The chemical problem at this site was to pair up a scattered set of acidic side chains and exposed backbone groups while also covering the tyrosine, methionine and proline surfaces between them. The target was a putative DNA-binding HNH endonuclease from Perisivirus Pr, and the binder was a nanobody, numbered here straight along its chain.

Target sequence: MDYDCISKLIKYSPESGKLFWVKRDDVCKSWNTRYAGKEAFTATLNGYKYGKILGKNYYAHRIAWLIMNGEFADEIDHIDGNRSNNIYNNLRSVSHQNNMKKYNYAVKQ

Starting nanobody: DVQLQASGGGSVQAGGSLRLSCVASQNIVSKYVMGWYRQVPGSQRERVALINSQVIDYAGSVEGRFTISRDNAKNSIYLQMNNLKPEDSAVYYCRATRGTGYWGQGTQVTVSS

Backbone model:
């Protein structure tokens, strides 16, 4: 699933951190009436917002990053530590090694 | 392959202005996520501004002072930098991304107090 595909299905608000379903030409009118413009990715898993796009599961912060930057990051850190806060200025791309170091520290406690 | 050529850097006193340009080798500016990044020695490149299919975004440190724009006919993006500060001194890079990312050559901006 790439930038072109996802950016046509999901709109991201960097200021609110929210994702929204976009109106689709490839679905029935009842789907658009029910979902288009509504918030997507409202479910949580271990504090992270997540959802499905075309049958595949994604974390909201990974989709937000893809829409903003045109590519997936390896790892994304929530700067304030709030896993549900996907405001763009709260997201930081980190190396895998740095992200694992952060998690290892938290597990020790 | 996409080639990007950034230009317009130079030296300016604090409070001054510069306009950076980035020309792409292919007709991509309307379809790619386009951006400006900057780097000081010893640090990672930091986002300055992005223009994508949905929004324009700025780093908080430059919002209100810098403006990204694009000209699809010239296959170019620009960064208008106003009210420059010494902390804006860096090498500025343009980037184009659509699943794969391409970097331009840097252009040096130096702001003296």

All structures were predicted, and every binding outcome was calculated from those models, not measured.

At the start, the binder's CDR2 lay against the target's Tyr3, the stretch from Ser7 to Pro14, and the helical residues Ile67, Met68 and Tyr88. CDR3 reached the target's Asp4 and its Asn69, Gly70 and Glu71. A script chose the swaps, each time working from the running best.

## Variant 1: positions 53 and 55

Ser53Lys and Val55Met, both in CDR2, left the nanobody a stronger predicted binder. Lys53 gave up serine's side-chain hydrogen bond to the target's Tyr3 but kept the backbone one, rested against that tyrosine, and formed a salt bridge with the target's Asp4. Met55 covered the target's Pro14 and Met68, as valine had. The new charge pair may have helped, though the swaps were not separated. Both were carried forward.

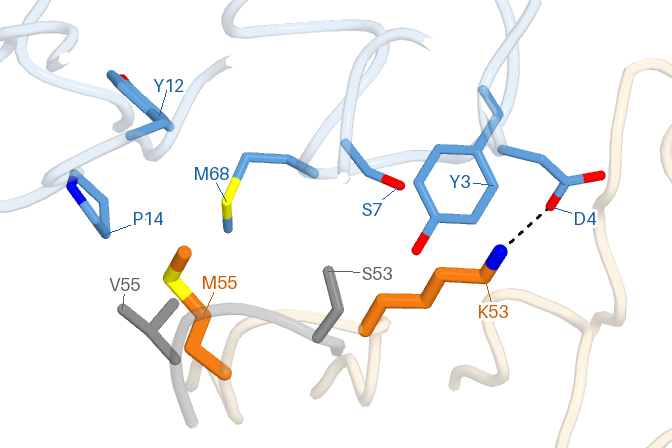
Ser53Lys and Val55Met, with old side chains in gray, new ones in orange, and target residues including Tyr3, Asp4, Pro14 and Met68 in blue. Each close-up shows one of several predicted models, with close polar atoms joined by dashes; some don't hold up in repeat predictions, and the text doesn't count them.

## Variant 2: positions 50 and 97

Swapping in Leu50Met (CDR2) and Thr97Val (CDR3) gave a weaker binder in the model. Met50 kept leucine's contact with the target's Met68 but lost Tyr88. Val97 sat on the target's Asn69, Gly70 and Glu71 like threonine, only without a hydroxyl, which may have suited that polar patch less. The binder's framework Arg47 also moved from the target's Tyr88 and Asn89 to the Met68 backbone. Neither swap was kept.

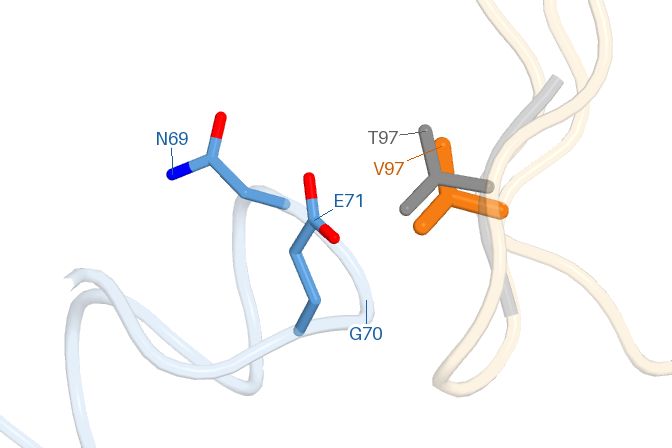
Thr97Val beside the target's Asn69, Gly70 and Glu71.

## Variant 3: positions 50 and 57

Once Leu50Met and Asp57Arg were introduced in CDR2, the predicted interaction strengthened. Asp57 had simply leaned on the target's Met68 and Tyr88. The longer, positive arginine still touched Tyr88, and added a salt bridge to the target's Glu15 and a hydrogen bond to its Asn89. Met50 again touched only Met68, while the binder's Arg47 bonded to the target's Asn69 and Met68 backbone. Since Met50 had also appeared in the weaker variant 2, arginine seemed the likelier source of the gain. This became the running best.

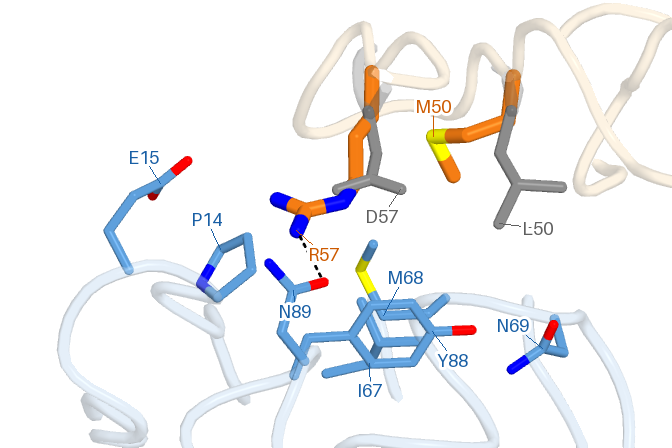
Asp57Arg and Leu50Met near the target's Glu15, Met68, Tyr88 and Asn89.

## Variant 4: positions 32 and 98

With Tyr32Glu (CDR1) and Arg98Ser (CDR3) applied, predicted binding was greatly reduced. Position 32 only grazed the target's Tyr3 either way. Arg98 had lain across the target's Asp2 and Asp4, forming a salt bridge with Asp2, whereas serine held no lasting contact. The binder's Gly99 also lost its backbone hydrogen bond to the target's Gly70. Loosening CDR3 while adding negative charge near an acidic patch was a plausible cause. The pair was dropped.

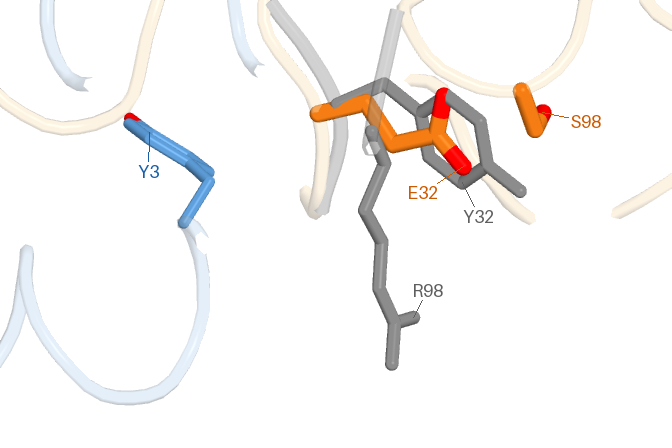
Arg98Ser and Tyr32Glu with the target's Tyr3, the old binder laid onto the new pose.

## Variant 5: positions 57 and 99

Arg57Ser and Gly99Ala left the nanobody a much weaker predicted binder. Ser57 was too short for the target's Glu15, Tyr88 and Asn89, and just brushed Met68. In CDR3, Ala99 lost glycine's backbone hydrogen bond to the target's Gly70, perhaps because the added methyl hindered a close approach. Either loss could have contributed, and both swaps were discarded.

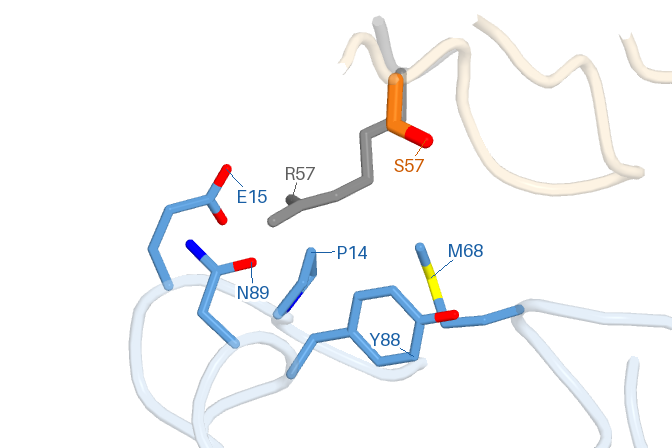
Arg57Ser with the target's Glu15, Met68, Tyr88 and Asn89.

## Variant 6: positions 55 and 57

Swapping in Met55Val and Arg57Glu produced a binder computed to be weaker. Val55 preserved the contacts with the target's Pro14 and Met68. Glu57 rested on the target's Met68 and Tyr88 but lost the links to Glu15 and Asn89, and its charge may have been unwelcome near Glu15. The binder's Lys53 also let go of the target's Asp4 and Ser7. The running best stood.

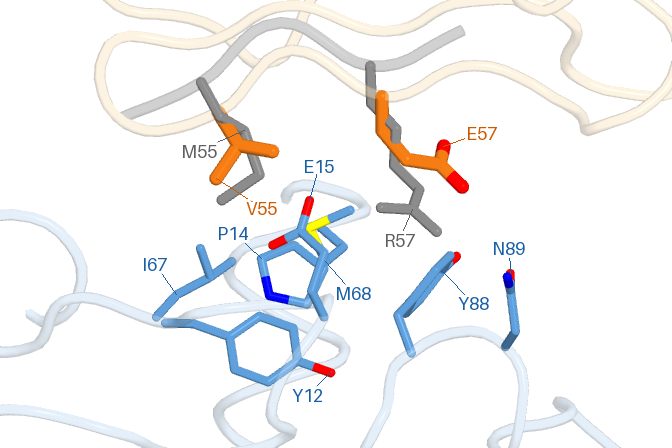
Arg57Glu and Met55Val near the target's Pro14, Glu15, Met68 and Tyr88.

## Variant 7: positions 53 and 55

Once Lys53Ser and Met55Val were introduced, the modelled interaction was essentially unaltered. Ser53 traded lysine's bonds to the target's Asp4 and Ser7 for a side-chain hydrogen bond to Tyr3, and Val55 covered the same patch as methionine. Undoing variant 1 thus cost little with Met50 and Arg57 present, suggesting that its benefit depended on context. The running best retained Lys53 and Met55.

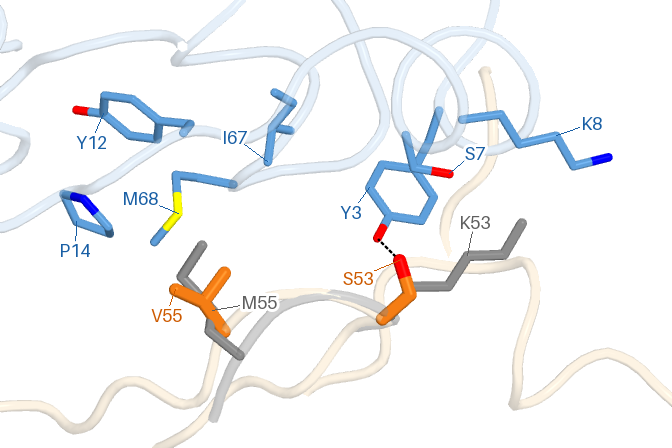
Lys53Ser and Met55Val beside the target's Tyr3, Ser7, Pro14 and Met68.

## Variant 8: positions 53 and 98

With Lys53Asp and Arg98Asn applied, predicted binding was enhanced. Each swap gave up a salt bridge, and Asp53 hardly touched the target's Tyr3. Asn98, however, hydrogen-bonded to the target's Asp2 and to the backbone of Tyr3 and Asp4. Backbone groups at the start of a helix often lack partners, and a compact amide can supply one, which may explain the gain. The binder's Asn52 also picked up a hydrogen bond to Tyr3. Both swaps were carried forward.

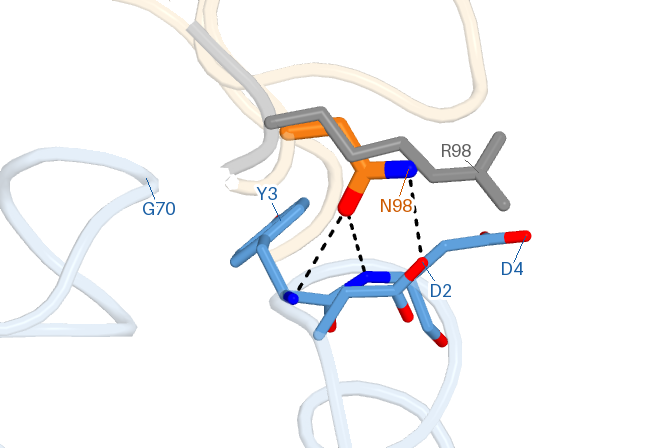
Arg98Asn with the target's Asp2, Tyr3 and Asp4.

## Variant 9: positions 53 and 54

Asp53Phe and Gln54Lys left the nanobody a far weaker binder by prediction, with no reliable docking arrangement. Gln54 had lain against the target's Lys11 and hydrogen-bonded to the backbone of Ser7, Ile10 and Tyr12. Lysine cannot both donate and accept as an amide does, and would bring like charges together. The bulk of Phe53 could also have interfered. Both were rejected.

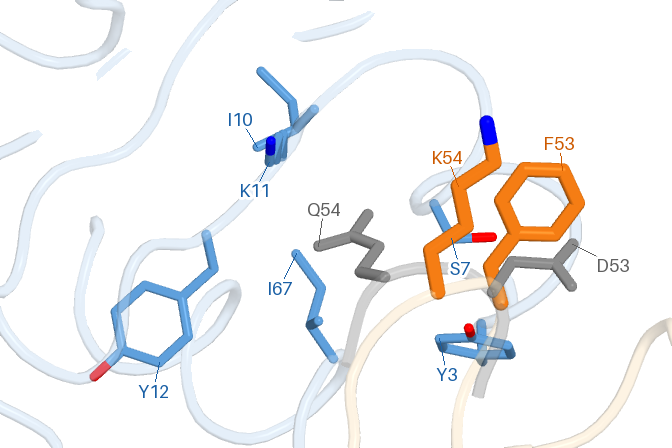
Gln54Lys and Asp53Phe laid onto the earlier pose, near the target's Tyr3, Ser7, Ile10, Lys11 and Tyr12.

## Variant 10: positions 33 and 98

Swapping in Val33Tyr (CDR1) and Asn98Asp made predicted binding much weaker, and the complex could not be placed with confidence. Val33 had fitted against the target's Tyr3, Asn69 and Gly70, where a tyrosine ring may have lacked room. Asp98 replaced an amide bonded to the target's Asp2 with a charge that could repel it. Neither swap was retained.

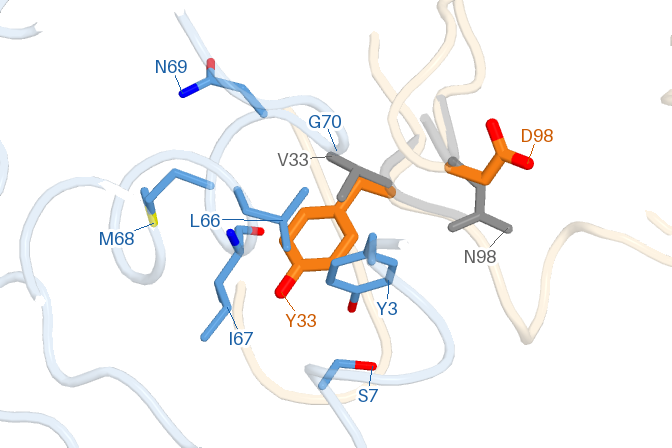
Val33Tyr and Asn98Asp laid onto the earlier pose, with the target's Tyr3, Asn69 and Gly70.

## Variant 11: positions 53 and 95

Once Asp53Thr and Arg95Met were introduced, the computed interaction weakened. Thr53 made backbone and side-chain hydrogen bonds to the target's Tyr3, improving on aspartate's faint contact. In CDR3, neutral Met95 lost arginine's salt bridge to the target's Glu71 and found no stable replacement. The binder's Thr97 also left Glu71, and its Lys31 left the target's Asp4. The missing charge pair seemed the likelier cause, and the variant was set aside.

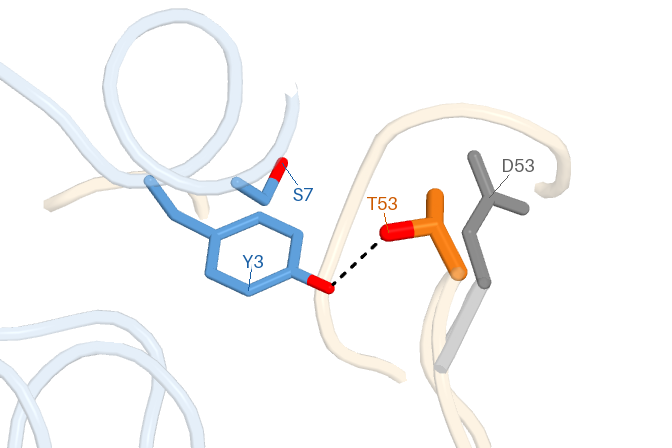
Asp53Thr beside the target's Tyr3 and Ser7.

## Variant 12: positions 31 and 33

With Lys31Asn and Val33Ile applied in CDR1, modelled binding fell sharply. Asn31 still touched the target's Asp4, and Ile33 kept valine's contacts while adding the target's Met68. These contacts did not explain the drop, although crowding at 33 or the loss of positive charge near Asp4 were possibilities. The running best was unchanged.

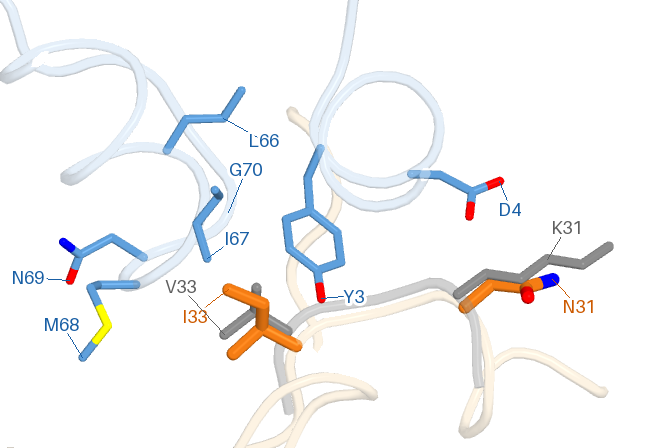
Val33Ile and Lys31Asn near the target's Tyr3, Asp4, Met68, Asn69 and Gly70.

## Variant 13: positions 31 and 57

Lys31Arg and Arg57Thr left the nanobody about equally good as a predicted binder. Arg31 turned a simple contact with the target's Asp4 into a salt bridge. Thr57 gave up the target's Pro14, Glu15 and Asn89 and only skimmed Met68. The gain may have offset the loss, or Arg57 may have mattered less in this background. The swaps were not adopted.

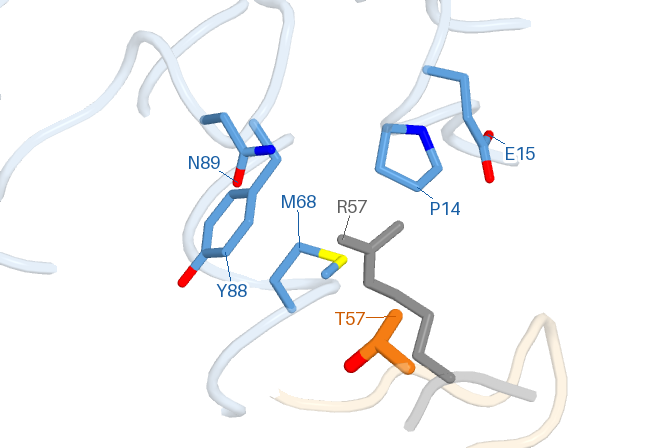
Arg57Thr with the target's Pro14, Glu15, Met68 and Asn89.

## Variant 14: positions 52 and 99

Swapping in Asn52Tyr (CDR2) and Gly99Arg gave a far weaker predicted binder with no trustworthy pose. Asn52 had hydrogen-bonded to the target's Tyr3 and Ile67 backbone, while Gly99 had paired with the backbone of the target's Gly70. Both swaps put large side chains where small residues had approached closely, so crowding was plausible. Both were dropped.

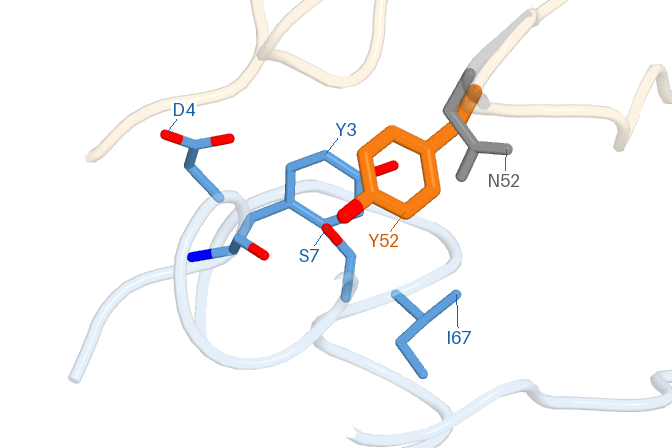
Asn52Tyr laid onto the earlier pose, near the target's Tyr3 and Ile67.

## Variant 15: positions 32 and 97

Once Tyr32Arg and Thr97Ser were introduced, the predicted interaction held at about the same level. Arg32, like tyrosine, scarcely met the target's Tyr3. Ser97 lost contact with the target's Asn69 but stayed on Gly70 and hydrogen-bonded to Glu71, so a small hydroxyl side chain apparently sufficed. The running best stayed in place.

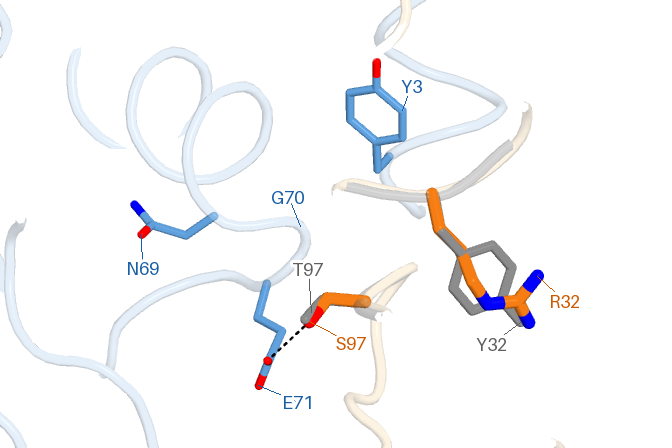
Thr97Ser and Tyr32Arg with the target's Tyr3, Gly70 and Glu71, the old binder laid onto the new pose.

## Variant 16: positions 52 and 99

With Asn52Ile and Gly99Thr applied, binding was predicted to be greatly reduced, and no dependable pose emerged. Isoleucine's side chain could not reproduce asparagine's hydrogen bonds to the target's Tyr3 and Ile67. Branched threonine may have obstructed the approach to the target's Gly70. The two effects could not be separated, and neither swap was kept.

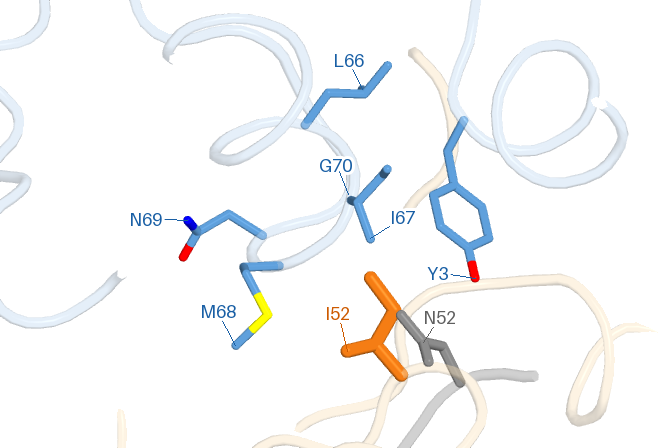
Asn52Ile among the target's Tyr3, Ile67, Met68 and Asn69.

## Variant 17: positions 97 and 98

Thr97Asn and Asn98Tyr left the nanobody a much weaker binder in the model. Asn97 gained a hydrogen bond to the target's Asn69 backbone but lost Glu71. Tyr98 made no persistent contact, giving up the bonds to the target's Asp2, Tyr3 and Asp4. The binder's Gly99 also lost its bond to the target's Gly70, suggesting that CDR3 had been unseated. The pair was discarded.

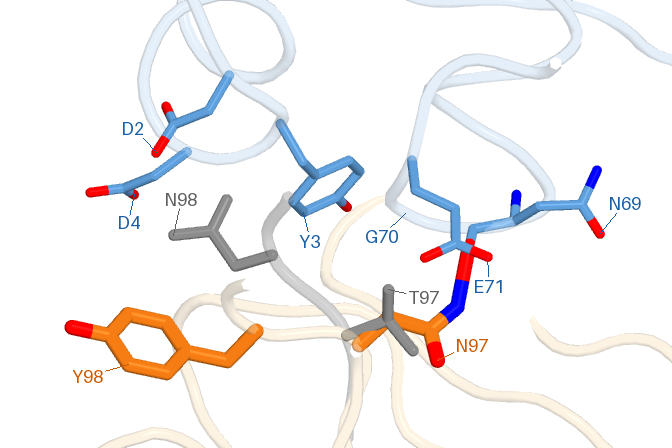
Thr97Asn and Asn98Tyr near the target's Asp2, Tyr3, Asp4, Asn69 and Glu71.

## What the predictions favored

The overall best was variant 8, which differed from the start by Leu50Met, Ser53Asp, Val55Met, Asp57Arg and Arg98Asn. It had a confidently modelled interface and was predicted to bind far better than the starting nanobody.

Final sequence: DVQLQASGGGSVQAGGSLRLSCVASQNIVSKYVMGWYRQVPGSQRERVAMINDQMIRYAGSVEGRFTISRDNAKNSIYLQMNNLKPEDSAVYYCRATNGTGYWGQGTQVTVSS

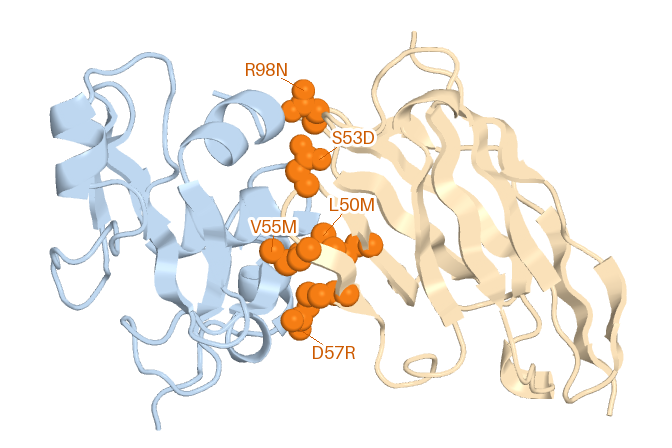
The final complex, with the target in pale blue, the binder in pale orange, and side chains changed from the start as orange spheres.

Because the swaps came in pairs, individual preferences remained inferences. The predictions chiefly favored binder residues that could hydrogen-bond to the target's backbone: Asn52 at Ile67, Gln54 at Ser7, Ile10 and Tyr12, Asn98 at Tyr3 and Asp4, and Gly99 at Gly70. Positive charge suited binder position 95 opposite the target's Glu71 and position 31 near Asp4. It also suited 57 near Glu15, although threonine was tolerated there alongside Arg31.

Around these, the models favored a compact valine at binder position 33, threonine or serine at 97, and methionine or valine at 55 over the target's Pro14 and Met68. The binder's Met50 and Arg47 completed the contact with Met68, while positions 32 and 53 allowed more variety. The changes to avoid, on these predictions, were extra bulk at binder positions 33, 52 and 99, replacement of the amides at 52 and 54, an acid at 57, and a tiny, aromatic or acidic side chain at 98.